Q: What is the target?

A: A glyoxalase family protein from Actinomycetota, possibly one domain of it. The binder is a nanobody.

Q: Here are the starting sequences.

Target: MNDSGSSRSTVQGPPEDGLDINIDTDTAVALPPAPASGVGCRFPGRSAPGGATATLASMVFLQLTTIIVDDYDEAIHFFTHALGFELVEDSPAQSNDGRPKRWVVVRPPDAETGILLARADGDRQVSAIGDQHAGRVGFFLQVEDFESRYAHMRDAGVEFLTDPRTETYGRFVVFRDIAGNRWDLIEPVSPA

Nanobody: EVQLVESGGGLVQPGGSLRLSCVGSGRTSSIYYTGWYRQAPGQEPEFLARIRSGGRTIYADSVKGRFTISRDLAKSTVYLQMDYLKPEDTAVYYCNARDDESGEQAWGQGTQVTVSS

Structure prediction before any mutation:
Amino acid sequence: MNDSGSSRSTVQGPPEDGLDINIDTDTAVALPPAPASGVGCRFPGRSAPGGATATLASMVFLQLTTIIVDDYDEAIHFFTHALGFELVEDSPAQSNDGRPKRWVVVRPPDAETGILLARADGDRQVSAIGDQHAGRVGFFLQVEDFESRYAHMRDAGVEFLTDPRTETYGRFVVFRDIAGNRWDLIEPVSPA
Amino acid sequence: EVQLVESGGGLVQPGGSLRLSCVGSGRTSSIYYTGWYRQAPGQEPEFLARIRSGGRTIYADSVKGRFTISRDLAKSTVYLQMDYLKPEDTAVYYCNARDDESGEQAWGQGTQVTVSS
């Protein structure tokens, strides 16, 4: 129902938060650095055929996704200490109109894809903090040791929205990040 | 589901104060956040403030320092204290809430605030 991009609910006067204005002006324009290794891309679960041939694979991948936050340093602390991500970039930047910002990237160890932590700029982006996916789970974090990771995240004060559950295909729990977005923590069943 | 009722609007002189109330009823235990918006005639709706279930607050820059959102969990009520009101604050004020279980938003019917010189 609400998934069709229709109006904001049954109340006739609700504002349309999705309209707007300056979202493009807050994207940093600096090119991301090349992958640190200089050797080909590494994707989880992907290996070169035969292992002996490092064939040229396509370098097309999702380099960054953005999380809108209200404070850079609180967000950095959450991702590095509660989730175990690495801080891979924190450098000065500017908005399109010259106001100071930071280019902040966190990334799981050994991952190719990172998260750009972008401080909200303007009321439209402020209203999106913790609500980027309209109440859906927007991120899925795969881990190797669910019980150990879950215990650490609880000790770090992470808000969990469900109890952990076990299915035939893995172990799962829903949590919120520092901004309030929903995540799945996932340990899939080992293949073999 | 969740129903929201605003109250506390009215006519106030410039420089005055008002406190708006948003009383929730129904399944309020699953509300993730409650917030306030306003809309003046001929203008786009404007986000003002939001309070999340853990108590963290967020304010639009346009009202920071003048407006304060707070809550009373026992009464299922969220307040918007508006100080130093200006004629530009004249609008219909709406509260809204996001329900964690359904993912849907609930909206009140609105309360009129008029700041007349």

Where is the site?

A: It spans the target's helical Glu74, Asp123 and Val126 to Ala128, strand residues Arg176, Gly180 and Arg182, and loop residues Asp70, Ile129 to Asp131, Ala134, Gly135, Ile178 and Ala179. Numbering is sequential along each chain, with no antibody scheme. All structures and binding outcomes here are computed, and none is measured. The starting nanobody, our first running best, has no reliable pose.

Q: Is the Arg50Lys/Ile58Phe/Gln105Leu variant predicted to bind more strongly or more weakly than the start?

A: More strongly, and it becomes the running best. A defined pose appears, with CDR2's Lys50 hydrogen-bonding to the backbone of target Val126, Ser127 and Ile129. Lysine's charged tip suits such carbonyls at the end of a helix. Phe58, also in CDR2, rests against target Asp70 and Ile129, while CDR3's Leu105 makes no lasting contact. The mutations arrive together, so none earns individual credit.

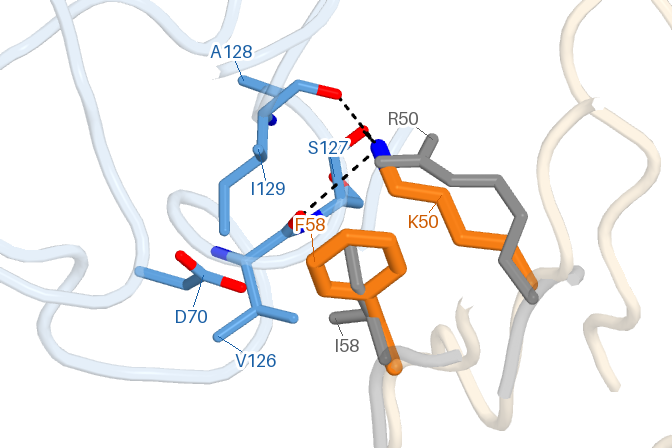
Arg50Lys and Ile58Phe beside target Asp70 and Val126 to Ile129, with old side chains gray, new ones orange and target residues blue. The close-ups each come from a single predicted structure, whose polar contacts are dashed; some don't hold up in repeat predictions, and the text doesn't count them.

Q: What's the predicted effect of Glu101Leu on binding?

A: Positive, so Leu101 joins the running best. The pose shifts, but neither glutamate nor leucine at this CDR3 position touches the target consistently, so the contacts don't explain the gain.

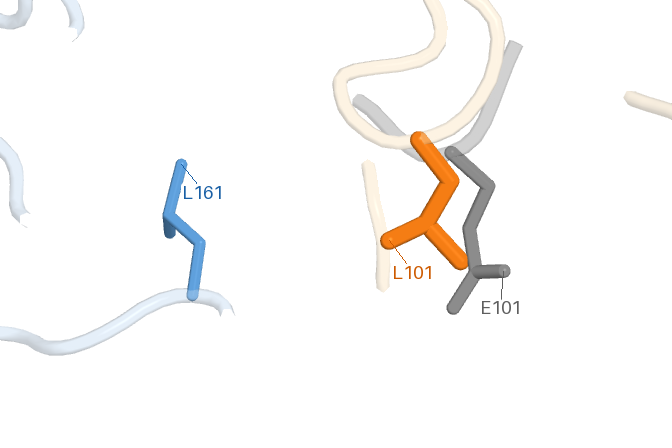
Glu101Leu with target Leu161, the old binder overlaid on the new pose.

Q: Does Tyr33His represent a predicted improvement in binding?

A: No, a large regression. In CDR1, Tyr33 lies against target Ile129 and Gly130 and hydrogen-bonds to the Ala179 backbone. With histidine, no dependable pose remains. Its smaller, more polar ring probably cannot reproduce that fit.

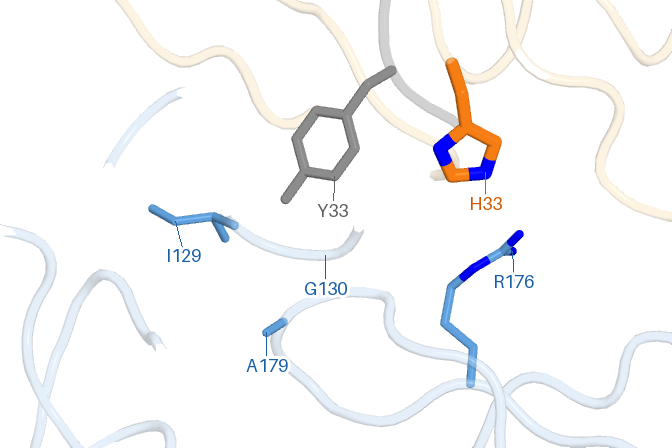
Tyr33His with target Ile129, Gly130, Arg176 and Ala179.

Q: Is Tyr33Phe expected to increase affinity?

A: No; a decrease is expected. Lacking the hydroxyl, Phe33 loses the bond to target Ala179 and settles against Asp131 in a shifted pose. The binder's Arg52 picks up the Ala179 backbone, but its Lys50 loses the bond to Val126, and its Asp100 approaches the similarly charged target Glu159. Those changes may outweigh the new bond, and Tyr33 stays.

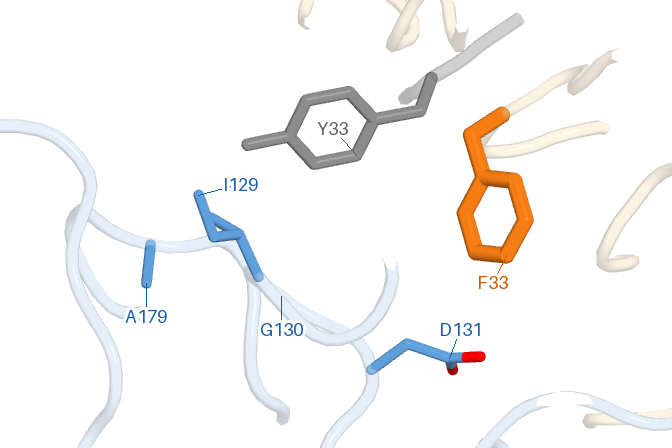
Tyr33Phe with target Ile129, Gly130, Asp131 and Ala179.

Q: Is predicted binding diminished in the Tyr32Glu/Tyr59Ile/Leu101Ile variant?

A: Yes, greatly, and the pose becomes uncertain. CDR1's Tyr32 had packed against target Arg176 and Gly180, whereas CDR2's Tyr59 only grazed Asp123 and Leu101 had no regular partner. Losing the Tyr32 ring is the likeliest cause, though this variant cannot isolate it.

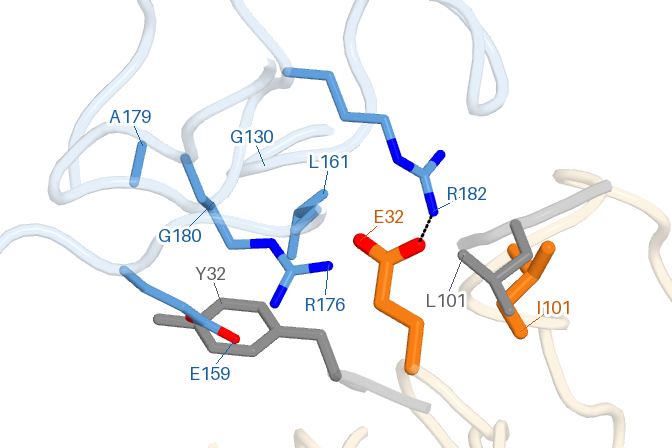
Tyr32Glu and Leu101Ile amid target Glu159, Leu161, Arg176, Gly180 and Arg182.

Q: Which better describes the Tyr32Ile variant in the predictions: a stronger binder than the running best, or a weaker one?

A: A much weaker one. This mutation alone removes any convincing pose. A flat aromatic ring can lie along target Arg176 and close to Gly180, which has no side chain, and branched isoleucine presumably cannot.

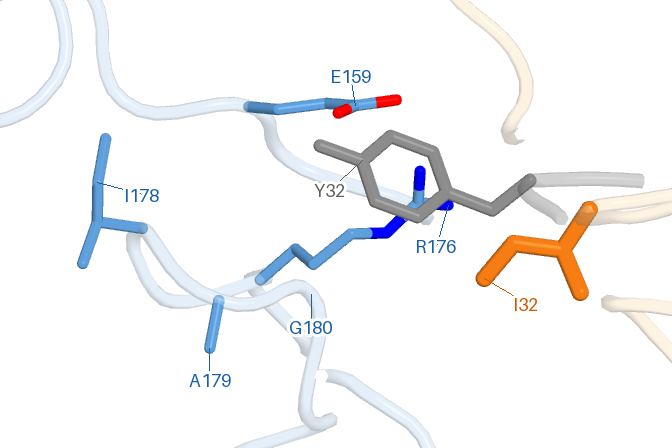
Tyr32Ile with target Glu159, Arg176 and Ile178 to Gly180.

Q: What's the modelled effect of Tyr33His/Tyr59Val on binding?

A: Strongly negative, with no settled pose. His33 already did this alone, giving up tyrosine's contacts with target Ile129, Gly130 and Ala179. Valine at the peripheral binder position 59 offers no rescue.

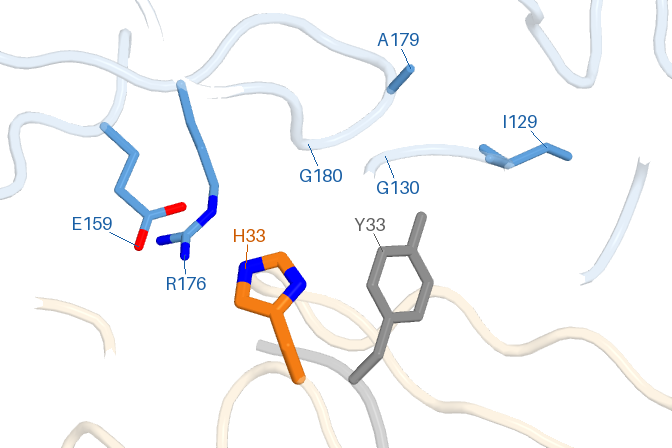
Tyr33His near target Ile129, Gly130, Arg176 and Ala179.

Q: Does Lys50Met improve predicted binding?

A: No, it is a severe regression, and the nanobody has no clear placement. Methionine is about as long as lysine but cannot donate hydrogen bonds. The backbone of target Val126, Ser127 and Ile129 seems to need more than a side chain that fills the space.

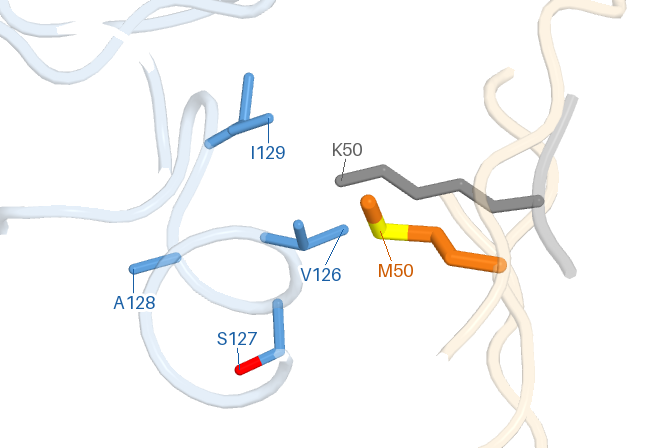
Lys50Met with target Val126 to Ile129.

Q: Is Tyr33Phe/Arg52Gln expected to increase affinity?

A: Yes, an increase is expected, and both mutations enter the running best. The pose shifts, Phe33 again moves from target Ile129, Gly130 and Ala179 to Asp131, and Lys50 again releases Val126. In CDR2, Arg52 had a salt bridge to target Asp70 and a hydrogen bond to the Ile178 backbone; Gln52 bonds to the Ala179 backbone instead.

Since Phe33 alone was unfavorable, glutamine makes the difference in this background. Arginine also reached Ala179 beside Phe33, so that bond cannot be the whole explanation. Perhaps the shorter, neutral side chain fits the shifted pose more easily.

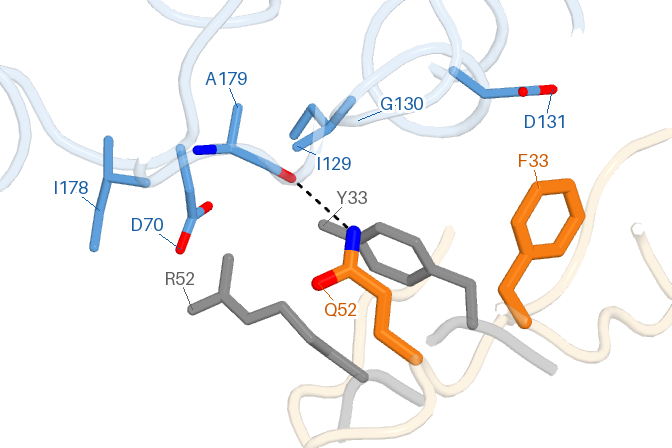
Arg52Gln and Tyr33Phe with target Asp70, Ile129 to Asp131, Ile178 and Ala179.

Q: Is computed binding diminished in the Tyr32Asp/Phe33Leu variant?

A: Yes, sharply. The pose moves, Asp32 forms a salt bridge with target Arg176, and the binder's Ser53 gains hydrogen bonds to Glu159 and Arg176. Leu33 still touches target Asp131. But both rings are gone, along with Tyr32's packing on Gly180, and the new polar contacts apparently cannot compensate.

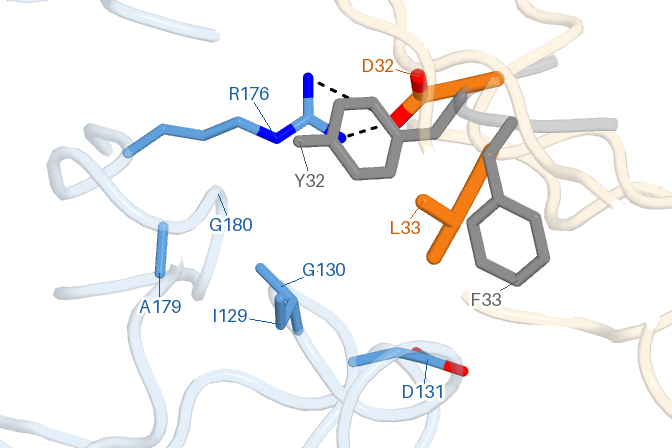
Tyr32Asp and Phe33Leu with target Asp131, Arg176 and Gly180 among their neighbors.

Q: Is the Tyr59Trp/Arg98Met variant modelled as a stronger binder than the running best, or a weaker one?

A: A far weaker one. CDR3's Arg98 had formed a salt bridge with target Asp131 and lain against Ala134 and Gly135. In a shifted pose, Met98 keeps only Gly135. Trp59 merely brushes target Val126, as tyrosine did, so the lost charge pair is the more plausible cause.

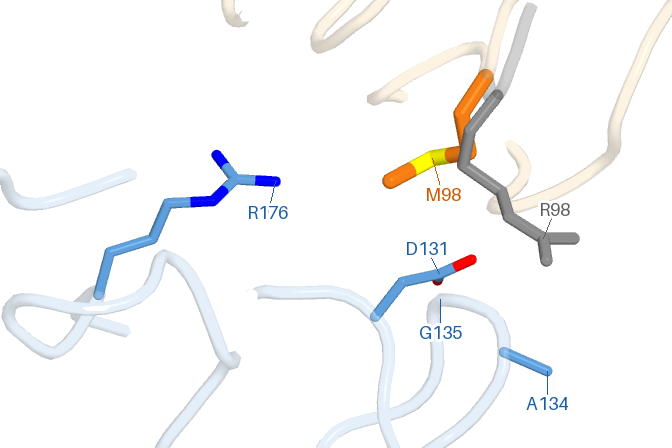
Arg98Met with target Asp131, Ala134, Gly135 and Arg176.

Q: What's the predicted effect of Arg56Phe/Phe58Ala on binding?

A: Heavily negative. CDR2's Arg56 had paired with the acidic target residues Asp70 and Glu74 and hydrogen-bonded to the Ile178 backbone; phenylalanine keeps no stable contact there. Phe58 had covered target Asp70, Val126 and Ile129, while little Ala58 hardly reaches the first two. Either loss could be costly.

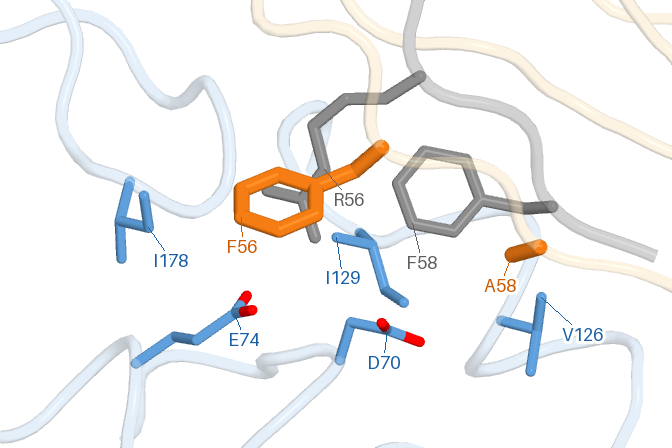
Arg56Phe and Phe58Ala with target Asp70, Glu74, Val126, Ile129 and Ile178.

Q: Does the Lys50Thr variant represent an improvement in modelled binding?

A: No, a major regression, leaving no trustworthy pose. Threonine can donate a hydrogen bond, but it is uncharged and probably too short to reach the backbone of target Ser127 and Ile129. Together with methionine, it suggests that this position needs both reach and a charged donor.

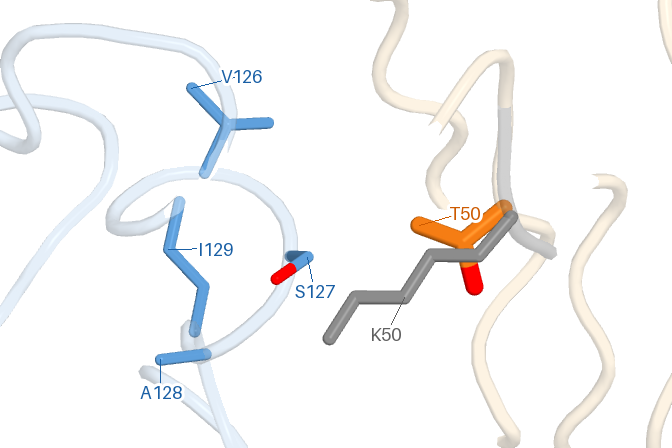
Lys50Thr with target Val126 to Ile129, the variant overlaid on the earlier pose.

Q: Is Tyr32Phe/Phe58Lys/Asp100Asn expected to increase affinity?

A: No; a large decrease is expected, and the pose is unresolved. CDR3's Asp100 had formed salt bridges with target Arg176 and Arg182, which neutral asparagine cannot do. Lys58 puts a charge where a ring met target Val126 and Ile129, and Phe32 drops a hydroxyl. The blame cannot be divided, so whether phenylalanine would serve at position 32 remains open.

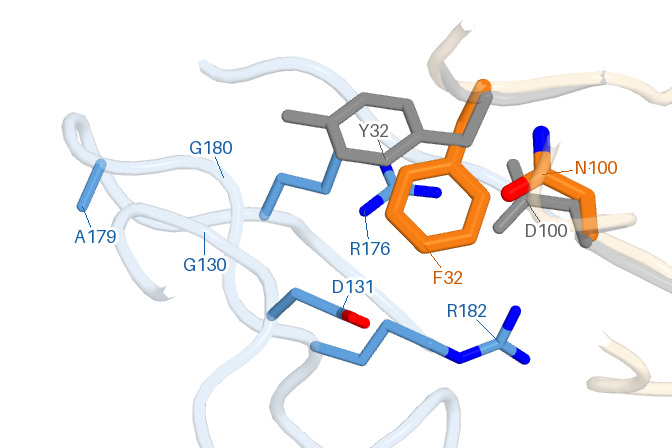
Tyr32Phe and Asp100Asn near target Arg176, Gly180 and Arg182, the variant overlaid on the earlier pose.

Q: Is predicted binding diminished with Gln52Ser/Arg98Leu/Asp100Phe?

A: Yes, drastically, with no credible pose. Serine may be too short to replace Gln52's bond to target Ala179. The other mutations put hydrophobic side chains where CDR3 had charged partners for target Asp131, Arg176 and Arg182. Any of these changes could contribute.

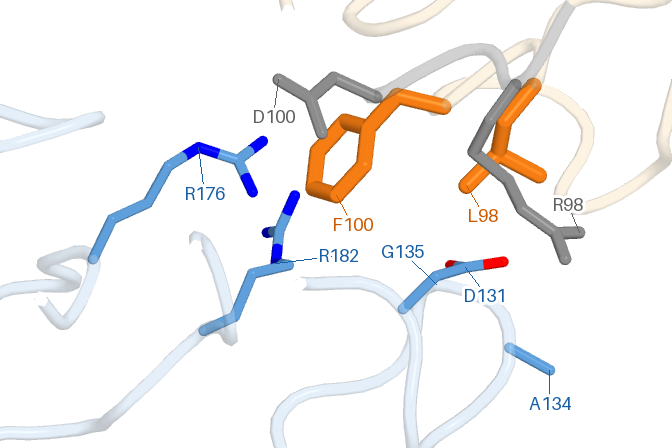
Asp100Phe and Arg98Leu with target Asp131, Ala134, Gly135, Arg176 and Arg182, the variant overlaid on the earlier pose.

Q: Does the Tyr32Asp/Gly103Val variant come out as a stronger or weaker predicted binder?

A: Much weaker, and it cannot be placed reliably. CDR3's Gly103 only skimmed target Ala134, though valine could restrict the loop's shape. Aspartate again removes the ring from target Arg176 and Gly180, consistent with the other losses at position 32.

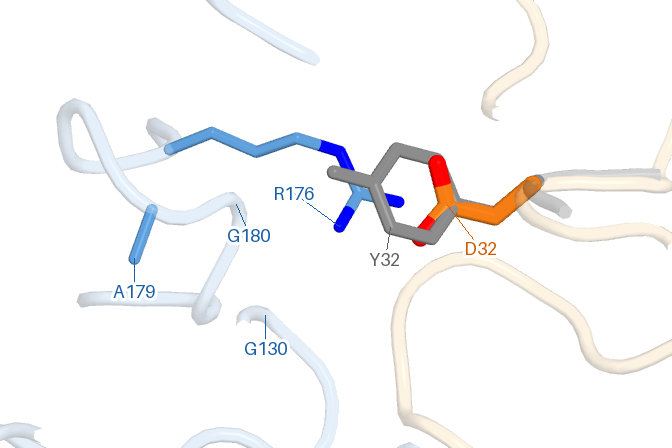
Tyr32Asp with target Gly130, Arg176, Ala179 and Gly180, the variant overlaid on the earlier pose.

Q: What's the computed effect of Phe33Trp/Phe58Tyr/Arg98Gly on binding?

A: Strongly negative. Trp33 still meets target Asp131, and Tyr58 keeps Asp70, Val126 and Ile129. Gly98, however, loses all of arginine's steady contacts, including the Asp131 salt bridge. The pose shifts, and the binder's Tyr32 leaves target Gly180 and hydrogen-bonds to Asp131. Losing Arg98 is a reasonable suspect, although it is never mutated alone.

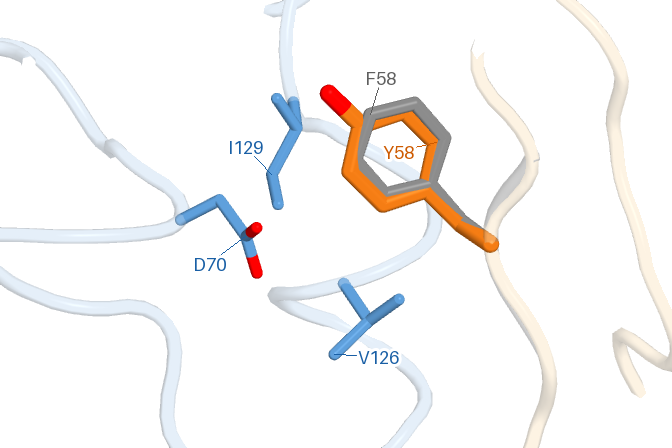
Phe58Tyr with target Asp70, Val126 and Ile129, the old binder overlaid on the new pose.

Q: Which design is best overall?

A: The one carrying Tyr33Phe/Arg50Lys/Arg52Gln/Ile58Phe/Glu101Leu/Gln105Leu. It is predicted to bind far better than the start, with moderate confidence in the interface.

Its sequence: EVQLVESGGGLVQPGGSLRLSCVGSGRTSSIYFTGWYRQAPGQEPEFLAKIQSGGRTFYADSVKGRFTISRDLAKSTVYLQMDYLKPEDTAVYYCNARDDLSGELAWGQGTQVTVSS

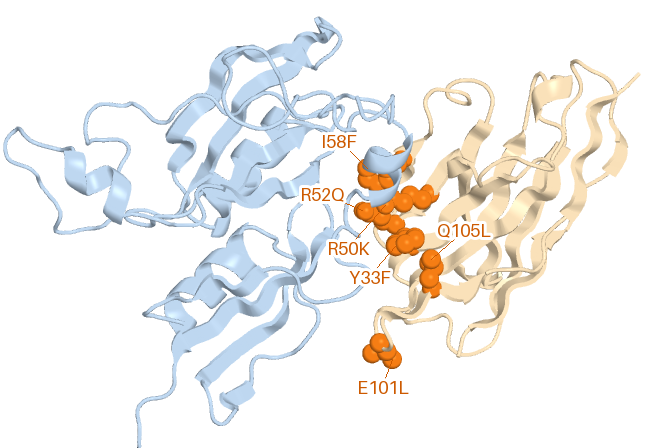
The whole final complex, with the target pale blue, the binder pale orange and side chains that differ from the start as orange spheres.

Q: What does this target want from a binder?

A: The predictions favor lysine at binder position 50, reaching the backbone of target Ser127 and Ile129, and tyrosine at 32, lying against Arg176 and Gly180. Single mutations support both. They also favor Phe33 against target Asp131 when paired with Gln52, which bonds to the Ala179 backbone.

On evidence from combined mutations, they favor keeping the binder's complementary charges: Arg56 for target Asp70 and Glu74, Arg98 for Asp131, and Asp100 for Arg176 and Arg182. An aromatic ring at 58 covers target Val126 and Ile129. The framework's Phe47 and Ala60 add packing around target Asp123, while its Glu46 and Asp61 sit near that same negative charge, a possible repulsion left untested. Leu101 is favored without a clear contact to explain it.

The predictions argue against methionine or threonine at 50, nonaromatic residues at 32, histidine at 33, and stripping the charges from 56, 98 or 100. They also caution against valuing a salt bridge in isolation: the variant that gains one at 32 fares much worse, while the one that gives one up at 52 fares better.